Client: My target is thioredoxin, a small redox protein. Where does this antibody Fv sit on it?

Target: MTENLTKETFLKKVFNFEEHKEWKFEGDKPALIDFYADWCGPCKALAPVLEELSNEYAGKINIYKIDTEAEQELAAAFDIRSIPSMLFCPVGEAPQMANGALPKTQLVQIIRDVLKVEK

Starting antibody: VH: EVQLLESGGGLVQPGGSLRLSCAASGFPVYVDQMSWVRQAPGKGLEWVSSIQANEDNTYYADSVKGRFTISRDNSKNTLYLQMNSLRAEDTAVYYCAREGIQLKGGTGGLDVWGQGTTVTVSS VL: QAVLTQPASLSASPGASASLTCTLRSGISVGDYNIYWYQQKPGSPPQYLLRYKSDSLKQQGSGVPSRFSGSKDASANAGILLISGLQSEDEADYYCMIDNIESWVFGGGTKLTVL

In silico complex, binder last:
Amino acid sequence: MTENLTKETFLKKVFNFEEHKEWKFEGDKPALIDFYADWCGPCKALAPVLEELSNEYAGKINIYKIDTEAEQELAAAFDIRSIPSMLFCPVGEAPQMANGALPKTQLVQIIRDVLKVEK
Amino acid sequence: EVQLLESGGGLVQPGGSLRLSCAASGFPVYVDQMSWVRQAPGKGLEWVSSIQANEDNTYYADSVKGRFTISRDNSKNTLYLQMNSLRAEDTAVYYCAREGIQLKGGTGGLDVWGQGTTVTVSS
Amino acid sequence: QAVLTQPASLSASPGASASLTCTLRSGISVGDYNIYWYQQKPGSPPQYLLRYKSDSLKQQGSGVPSRFSGSKDASANAGILLISGLQSEDEADYYCMIDNIESWVFGGGTKLTVL
């Protein structure tokens, strides 16, 4: 199941930008973070795909969601320009970001190539 | 090390076609947004086209819409610009560039550039 | 009307400061944008310097000296690149850029001469 993050849980589970100036991933497992809003049609289309992937990769990656309307302080800290946007956080490497909704097959490819996880 | 290398430029007559390539190394080309930017001799920078991770999300400057097509080949880790119906005003150095990550402390803009490839459109 | 306007040239002495402006057209506000700055030397591609939206939302490019800084003049609707302690290697073309919904937009560029 996907998990919604607040500012507090983002700082603990992903990146504590209040303590670190440079990227330092806090998680034990690779993560995918989806920045969304309820009014965003493409975001709604992406949501069920992310739930499927969360189940298929259970125990291997964490899939998080950030509601940019509910977490305005967090969204402002990252100056998000468009939604949906997805942040891919490998353990021990720099993250990458994909803009726009993606089909499931491409998400699986990015999980393999960026997060280094096979299905 | 992250690098971009353009190729495929050359001399072409008006109305002709060229395909530019941008070979990426050190990162997958198909995740971060990629752009083409051009610079005519003695002139400033002009954004030409961009492609997002969703390859159906492509964007073009008005000056090239309908004539240029941005694409990529993920298996070759290469970005392309197909240029058709070329005009003298398309003469420029063409750069490919990668958009940096939009995080606190990240660039969010075009932070990695290639060396450029020169296109000359002349009779 | 051009979206971003930069003066074509600027001269300043070694050791002095140069203030390069990037003025947004009427109808858009500098406060809403990250202003990106690029340096380009002859025969080379542009290099990213920094971006500035506000003092809390700014970023310096890797290896870019701290004598380069960004700011804004809201009354002039302009982004500003300040270069202090000018050195001869700062002689270059400087471009501003903004994200203008589905596109990038560059200013016309300023040639900085250090005399």

Consultant: Across helices, strands and loops that mix hydrophobic and charged side chains. All structures and binding effects here are computed predictions, not measurements. Numbering is sequential along each chain; antibody residues are marked heavy or light, and the rest are the target's.

Client: Give me a call on heavy A53T, K104L and G108Y with light W104E: keep, cut, or indifferent? Heavy Ala53 touches Ala98, Leu102 and Gln106, heavy Lys104 meets Phe17 and Phe78, and the other two contact Arg81.

Consultant: Cut; predicted binding worsens sharply. The threonine preserves alanine's contacts, but heavy Tyr108 and light Glu104 both let go of Arg81, a plausible cause.

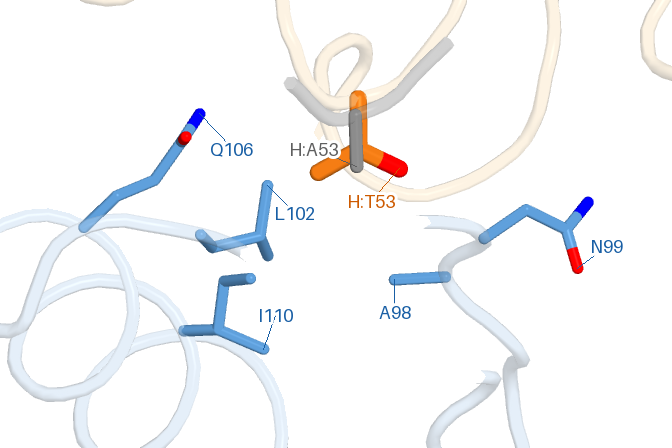
Heavy A53T, old side chain gray and new orange, with target Ala98, Leu102 and Gln106 in blue. Each close-up shows one of several predicted models, with close polar atoms joined by dashes; the text follows the consensus of the predictions, so the two can differ.

Client: Heavy Gln102, in CDR-H3, hydrogen-bonds to Arg81. Is the effect of Q102P on affinity positive, negative, or null?

Consultant: Positive, as predicted, making this the running best. Proline rests against Met97, and heavy Lys104 gains a backbone hydrogen bond with Ala77. A stiffer loop may outweigh two lost hydrogen bonds to Arg81.

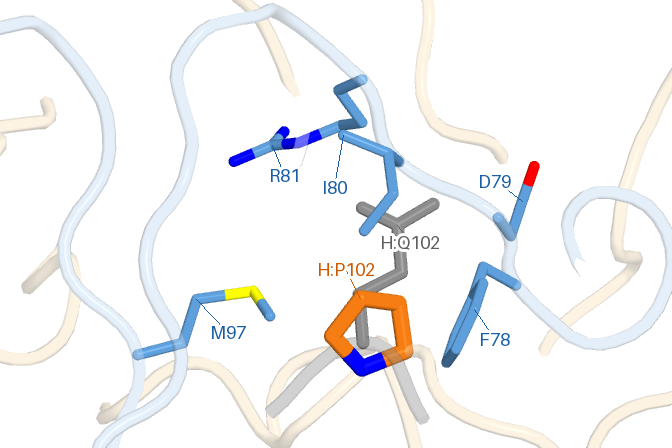
Heavy Q102P near target Asp79, Arg81 and Met97.

Client: Could heavy Q33K, A53R, E99W and K104I cost some grip? Heavy Gln33 and Glu99 engage Arg81, heavy Ala53 lies against Ala98 and Leu102, and heavy Lys104 against Phe17 and Ala77.

Consultant: Yes, the modelled grip loosens greatly. No reliable pose emerges, so charge repulsion near Arg81 and crowding near Leu102 are only guesses.

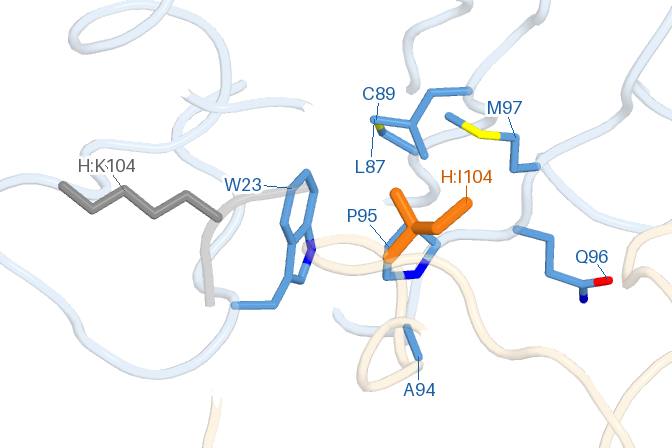
Heavy K104I, overlaid on the earlier pose, with target Trp23, Leu87 and Pro95.

Client: Would heavy P102L, L103V and G105N with light N34R be a gain or a loss? The originals touch, respectively, Met97; Phe15, Trp23 and Phe78; Lys21, faintly; and Asp79.

Consultant: A predicted loss, despite new polar bonds to His20 and Asp79. Of the three aromatic rings, the shorter valine reaches only Phe78, which may be the cost, as may removing the proline.

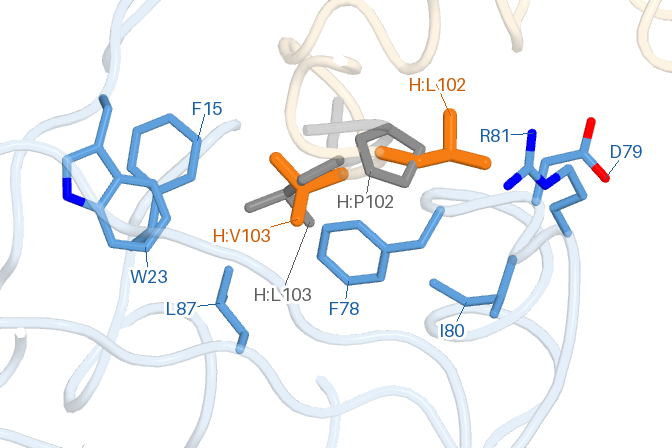
Heavy L103V and P102L with target Phe15, Trp23, Phe78 and Arg81.

Client: Heavy Gln52, in CDR-H2, leans on Asn99. Explain briefly how Q52E changes binding.

Consultant: It leaves predicted binding as is, and isn't adopted. The similarly sized glutamate makes the same contact.

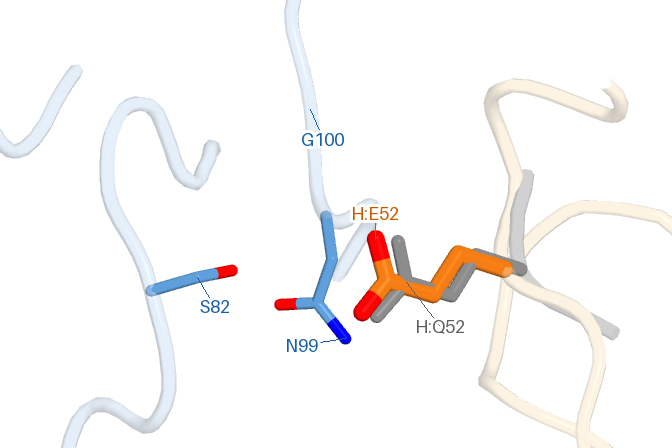
Heavy Q52E beside target Ser82, Asn99 and Gly100.

Client: Heavy Pro28, in CDR-H1, touches Gln96 and Val114. Your call on P28A?

Consultant: Keep; predicted binding improves, so the running best takes it. Unlike proline, alanine has a backbone NH, probably explaining its new hydrogen bond to Gln96. Heavy Phe27 and Asp32 also gain interactions with that glutamine.

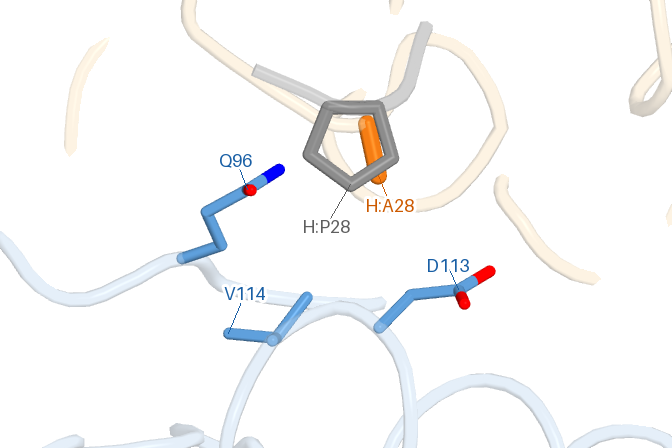
Heavy P28A with target Gln96, Asp113 and Val114.

Client: Are heavy Y30N, V31L and P102H with light K53R positive, negative, or null? Heavy Tyr30 covers Gln109, Ile110 and Asp113; heavy Val31 meets Gln96, Ala98 and Ile110; heavy Pro102 touches Asp79, Ile80 and Met97; light Lys53 pairs with Asp79.

Consultant: Strongly negative in the predictions. Leucine reaches more hydrophobic surface, but asparagine only grazes the helix, the Asp79 salt bridge disappears, and heavy Asp32 loses its bond to Met97. Any of these losses could contribute.

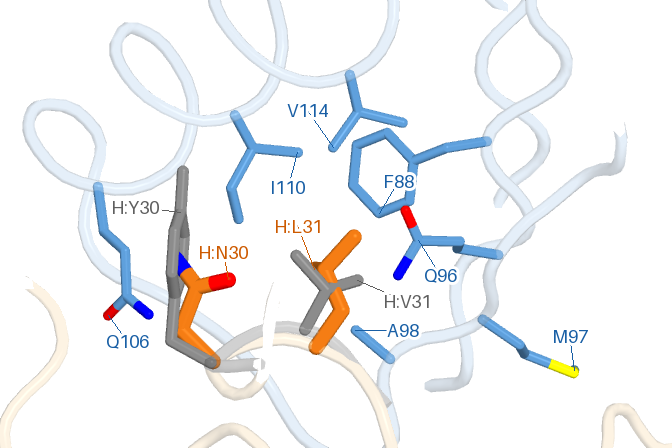
Heavy V31L and Y30N with target Phe88, Gln106 and Ile110.

Client: Heavy Gln52 still contacts Asn99. Could Q52E loosen the current running best's grip?

Consultant: No, the expected grip stays about as before. Glutamate now only brushes Asn99, suggesting this contact matters little. Glutamine stays.

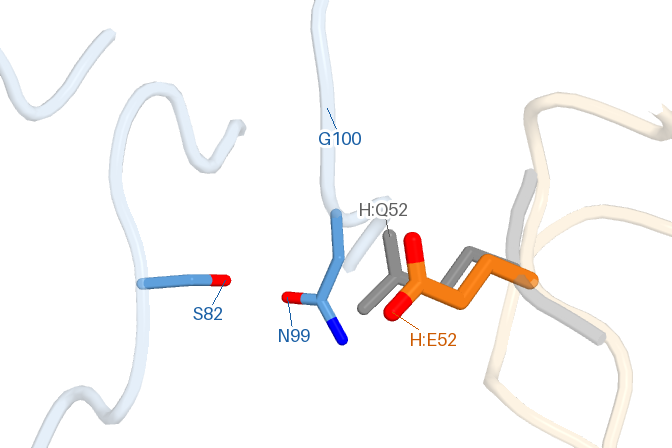
Heavy Q52E near target Asn99 and Gly100.

Client: Gain or loss for heavy Q33E, Q52E, E99A and P102S? Heavy Gln33 skims Arg81, heavy Glu99 forms a salt bridge with it, and the other two sit as before.

Consultant: Neither, by prediction, so nothing carries forward. Heavy Glu33 takes over the Arg81 bridge, possibly compensating for the alanine, while serine hydrogen-bonds to the Phe78 backbone.

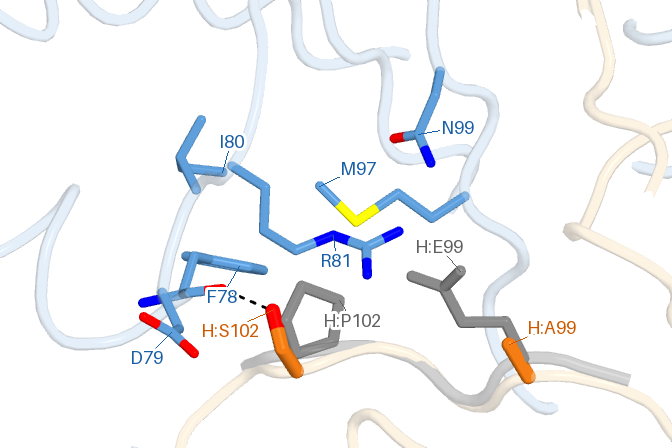
Heavy P102S and E99A with target Phe78, Asp79 and Arg81.

Client: How do heavy Y30M, D32S and E99D with light D99A change binding? Heavy Tyr30 hydrogen-bonds to Asp113, heavy Asp32 to Gln96 and the Met97 backbone, and the other two acids pair with Arg81.

Consultant: They erode predicted binding. Methionine preserves the helix packing and heavy Asp99 still pairs with Arg81, but the Asp113 and Met97 hydrogen bonds and the light chain's Arg81 bridge vanish. Packing alone seems insufficient.

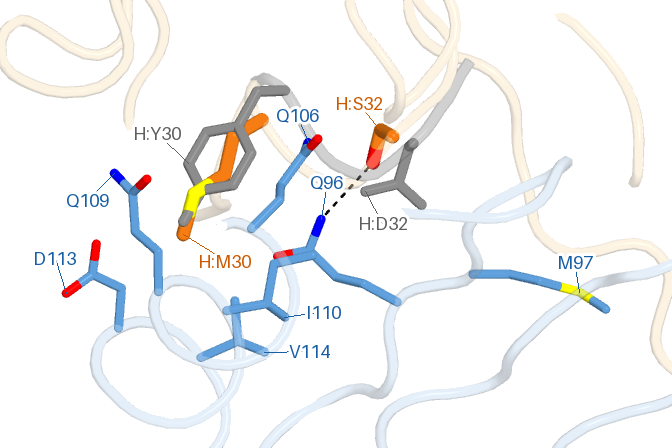
Heavy Y30M and D32S with target Gln96, Met97 and Asp113.

Client: Keep, cut, or indifferent on heavy A28T, A53S and P102L with light N34R? The alanines' backbones bond to Gln96 and Gln106, respectively; the proline and asparagine contact Asp79.

Consultant: Cut; computed binding worsens. Both backbone bonds survive, but others to Ala101 and Ala77 go. The arginine pairs with Asp79 yet approaches Arg81, so repulsion or a changed loop shape may be responsible.

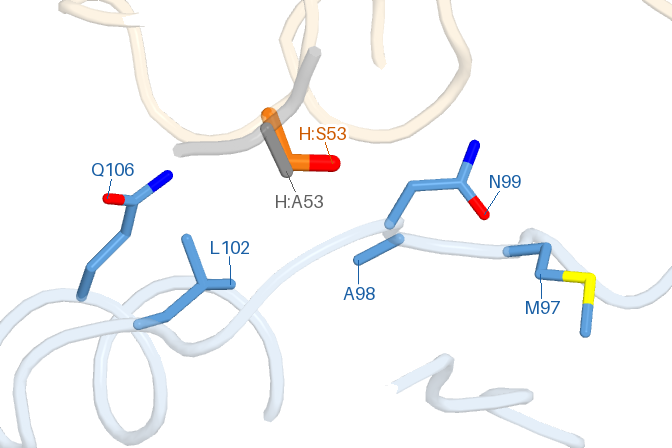
Heavy A53S beside target Ala98, Leu102 and Gln106.

Client: Is the effect of heavy E99A, G105P, G106L and L110F positive, negative, or null? In CDR-H3, heavy Glu99 pairs with Arg81, heavy Gly105 grazes Lys21, and the others make no lasting contact.

Consultant: Positive for predicted affinity; all four join the running best. Proline meets Phe15, Lys21 and Glu22, and the new leucine covers Trp23, while alanine and phenylalanine stay clear of the target. Added packing and reduced flexibility plausibly outweigh the lost salt bridge, though no substitution can be credited alone.

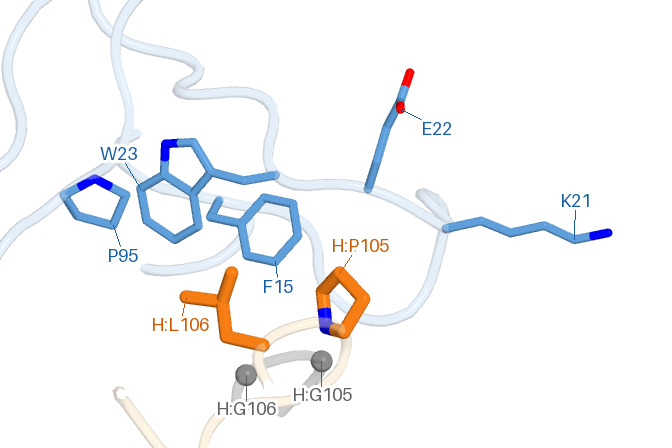
Heavy G105P and G106L with target Phe15, Lys21, Glu22 and Trp23.

Client: Could heavy Y30L, N57W and I101N with light D99L cost grip? Heavy Tyr30 holds its helix, heavy Asn57 skims Asn99 and Gly100, heavy Ile101 nestles among Phe78, Pro95, Gln96 and Met97, and light Asp99 contacts Arg81.

Consultant: Yes, the predicted grip weakens drastically. Without a trustworthy pose, contacts can't explain it, though losing the tyrosine and placing asparagine in a hydrophobic patch are suspects.

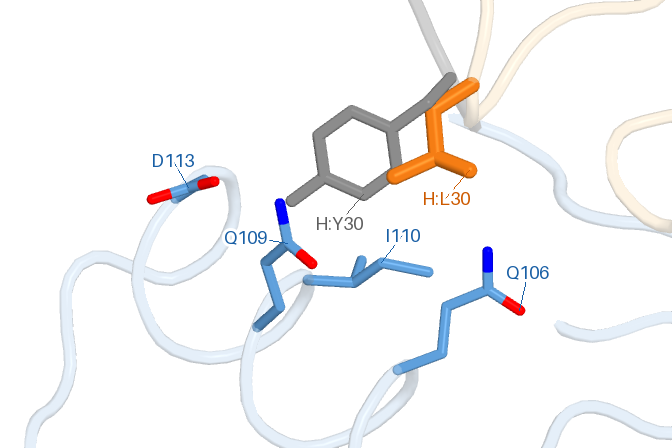
Heavy Y30L with target Gln109, Ile110 and Asp113.

Client: Light Asp32, in CDR-L1, hardly reaches Arg81. Would D32Y be a gain or a loss?

Consultant: Neither one, as modelled, so it is left out. Tyrosine lies against Arg81 and light Asp99 gains a salt bridge there; the contacts don't explain why no benefit follows.

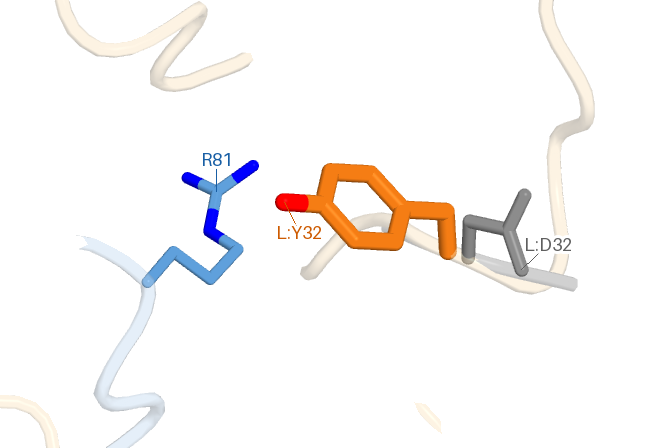
Light D32Y beside target Arg81.

Client: Heavy Lys104 now just brushes Phe15 and Phe17. What does K104P do to binding?

Consultant: It leaves expected binding about the same, and lysine stays. Proline also touches only lightly, suggesting this side chain contributes little here.

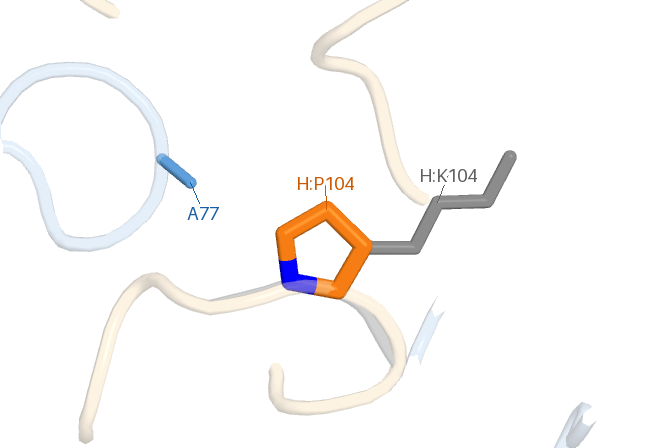
Heavy K104P beside target Ala77.

Client: Light Leu57, in CDR-L2, rests on Ala76. Keep, cut, or indifferent on L57V?

Consultant: Indifferent; predicted binding is flat, so leucine remains. Valine nearly loses Ala76, probably a peripheral contact.

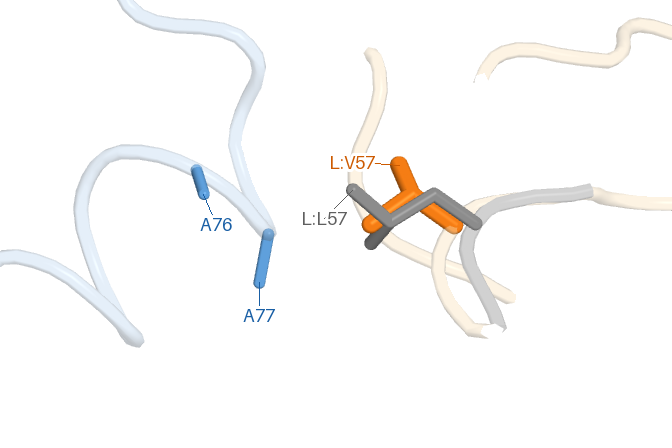
Light L57V near target Ala76 and Ala77.

Client: Which variant is best overall?

Consultant: The one carrying heavy P28A, E99A, Q102P, G105P, G106L and L110F, predicted to bind far better than the start.

Its sequence: VH: EVQLLESGGGLVQPGGSLRLSCAASGFAVYVDQMSWVRQAPGKGLEWVSSIQANEDNTYYADSVKGRFTISRDNSKNTLYLQMNSLRAEDTAVYYCARAGIPLKPLTGGFDVWGQGTTVTVSS VL: QAVLTQPASLSASPGASASLTCTLRSGISVGDYNIYWYQQKPGSPPQYLLRYKSDSLKQQGSGVPSRFSGSKDASANAGILLISGLQSEDEADYYCMIDNIESWVFGGGTKLTVL

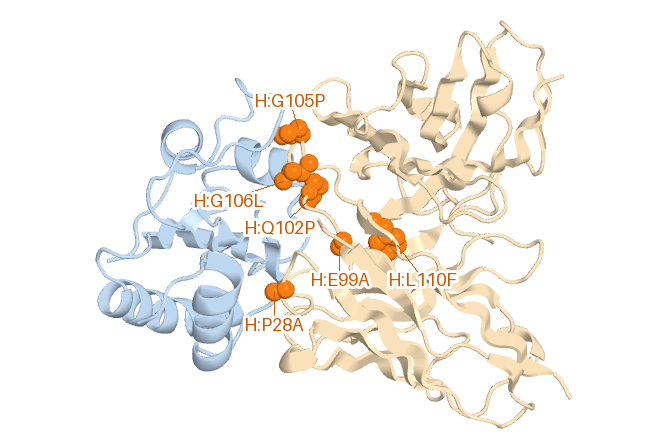
The final complex, target pale blue and antibody pale orange, with changed side chains as orange spheres.

Client: So what does this target want from a binder?

Consultant: The predictions favor a hydrophobic, proline-containing CDR-H3: heavy Ile101, Leu103, Pro105 and Leu106 cover the patch around Phe15, Phe17, Trp23 and Phe78, with heavy Pro102 probably shaping the loop. In CDR-H1, they favor a free backbone NH at heavy position 28 for Gln96, heavy Tyr30 and Val31 against Ile110, and heavy Asp32 bonding to Gln96 and Met97. Only heavy Ala28 and Pro102 show their benefit as single substitutions.

Small heavy Ala53 fits beside Leu102, light Asn34 and Lys53 offer polar partners to Asp79, and light Asp99 holds Arg81, where extra contacts bring no clear predicted gain. Though the evidence comes from combined substitutions, the predictions argue against shrinking heavy Leu103, making heavy Ile101 polar, replacing heavy Tyr30, stripping several Arg81 contacts at once, or putting positive charge beside that arginine.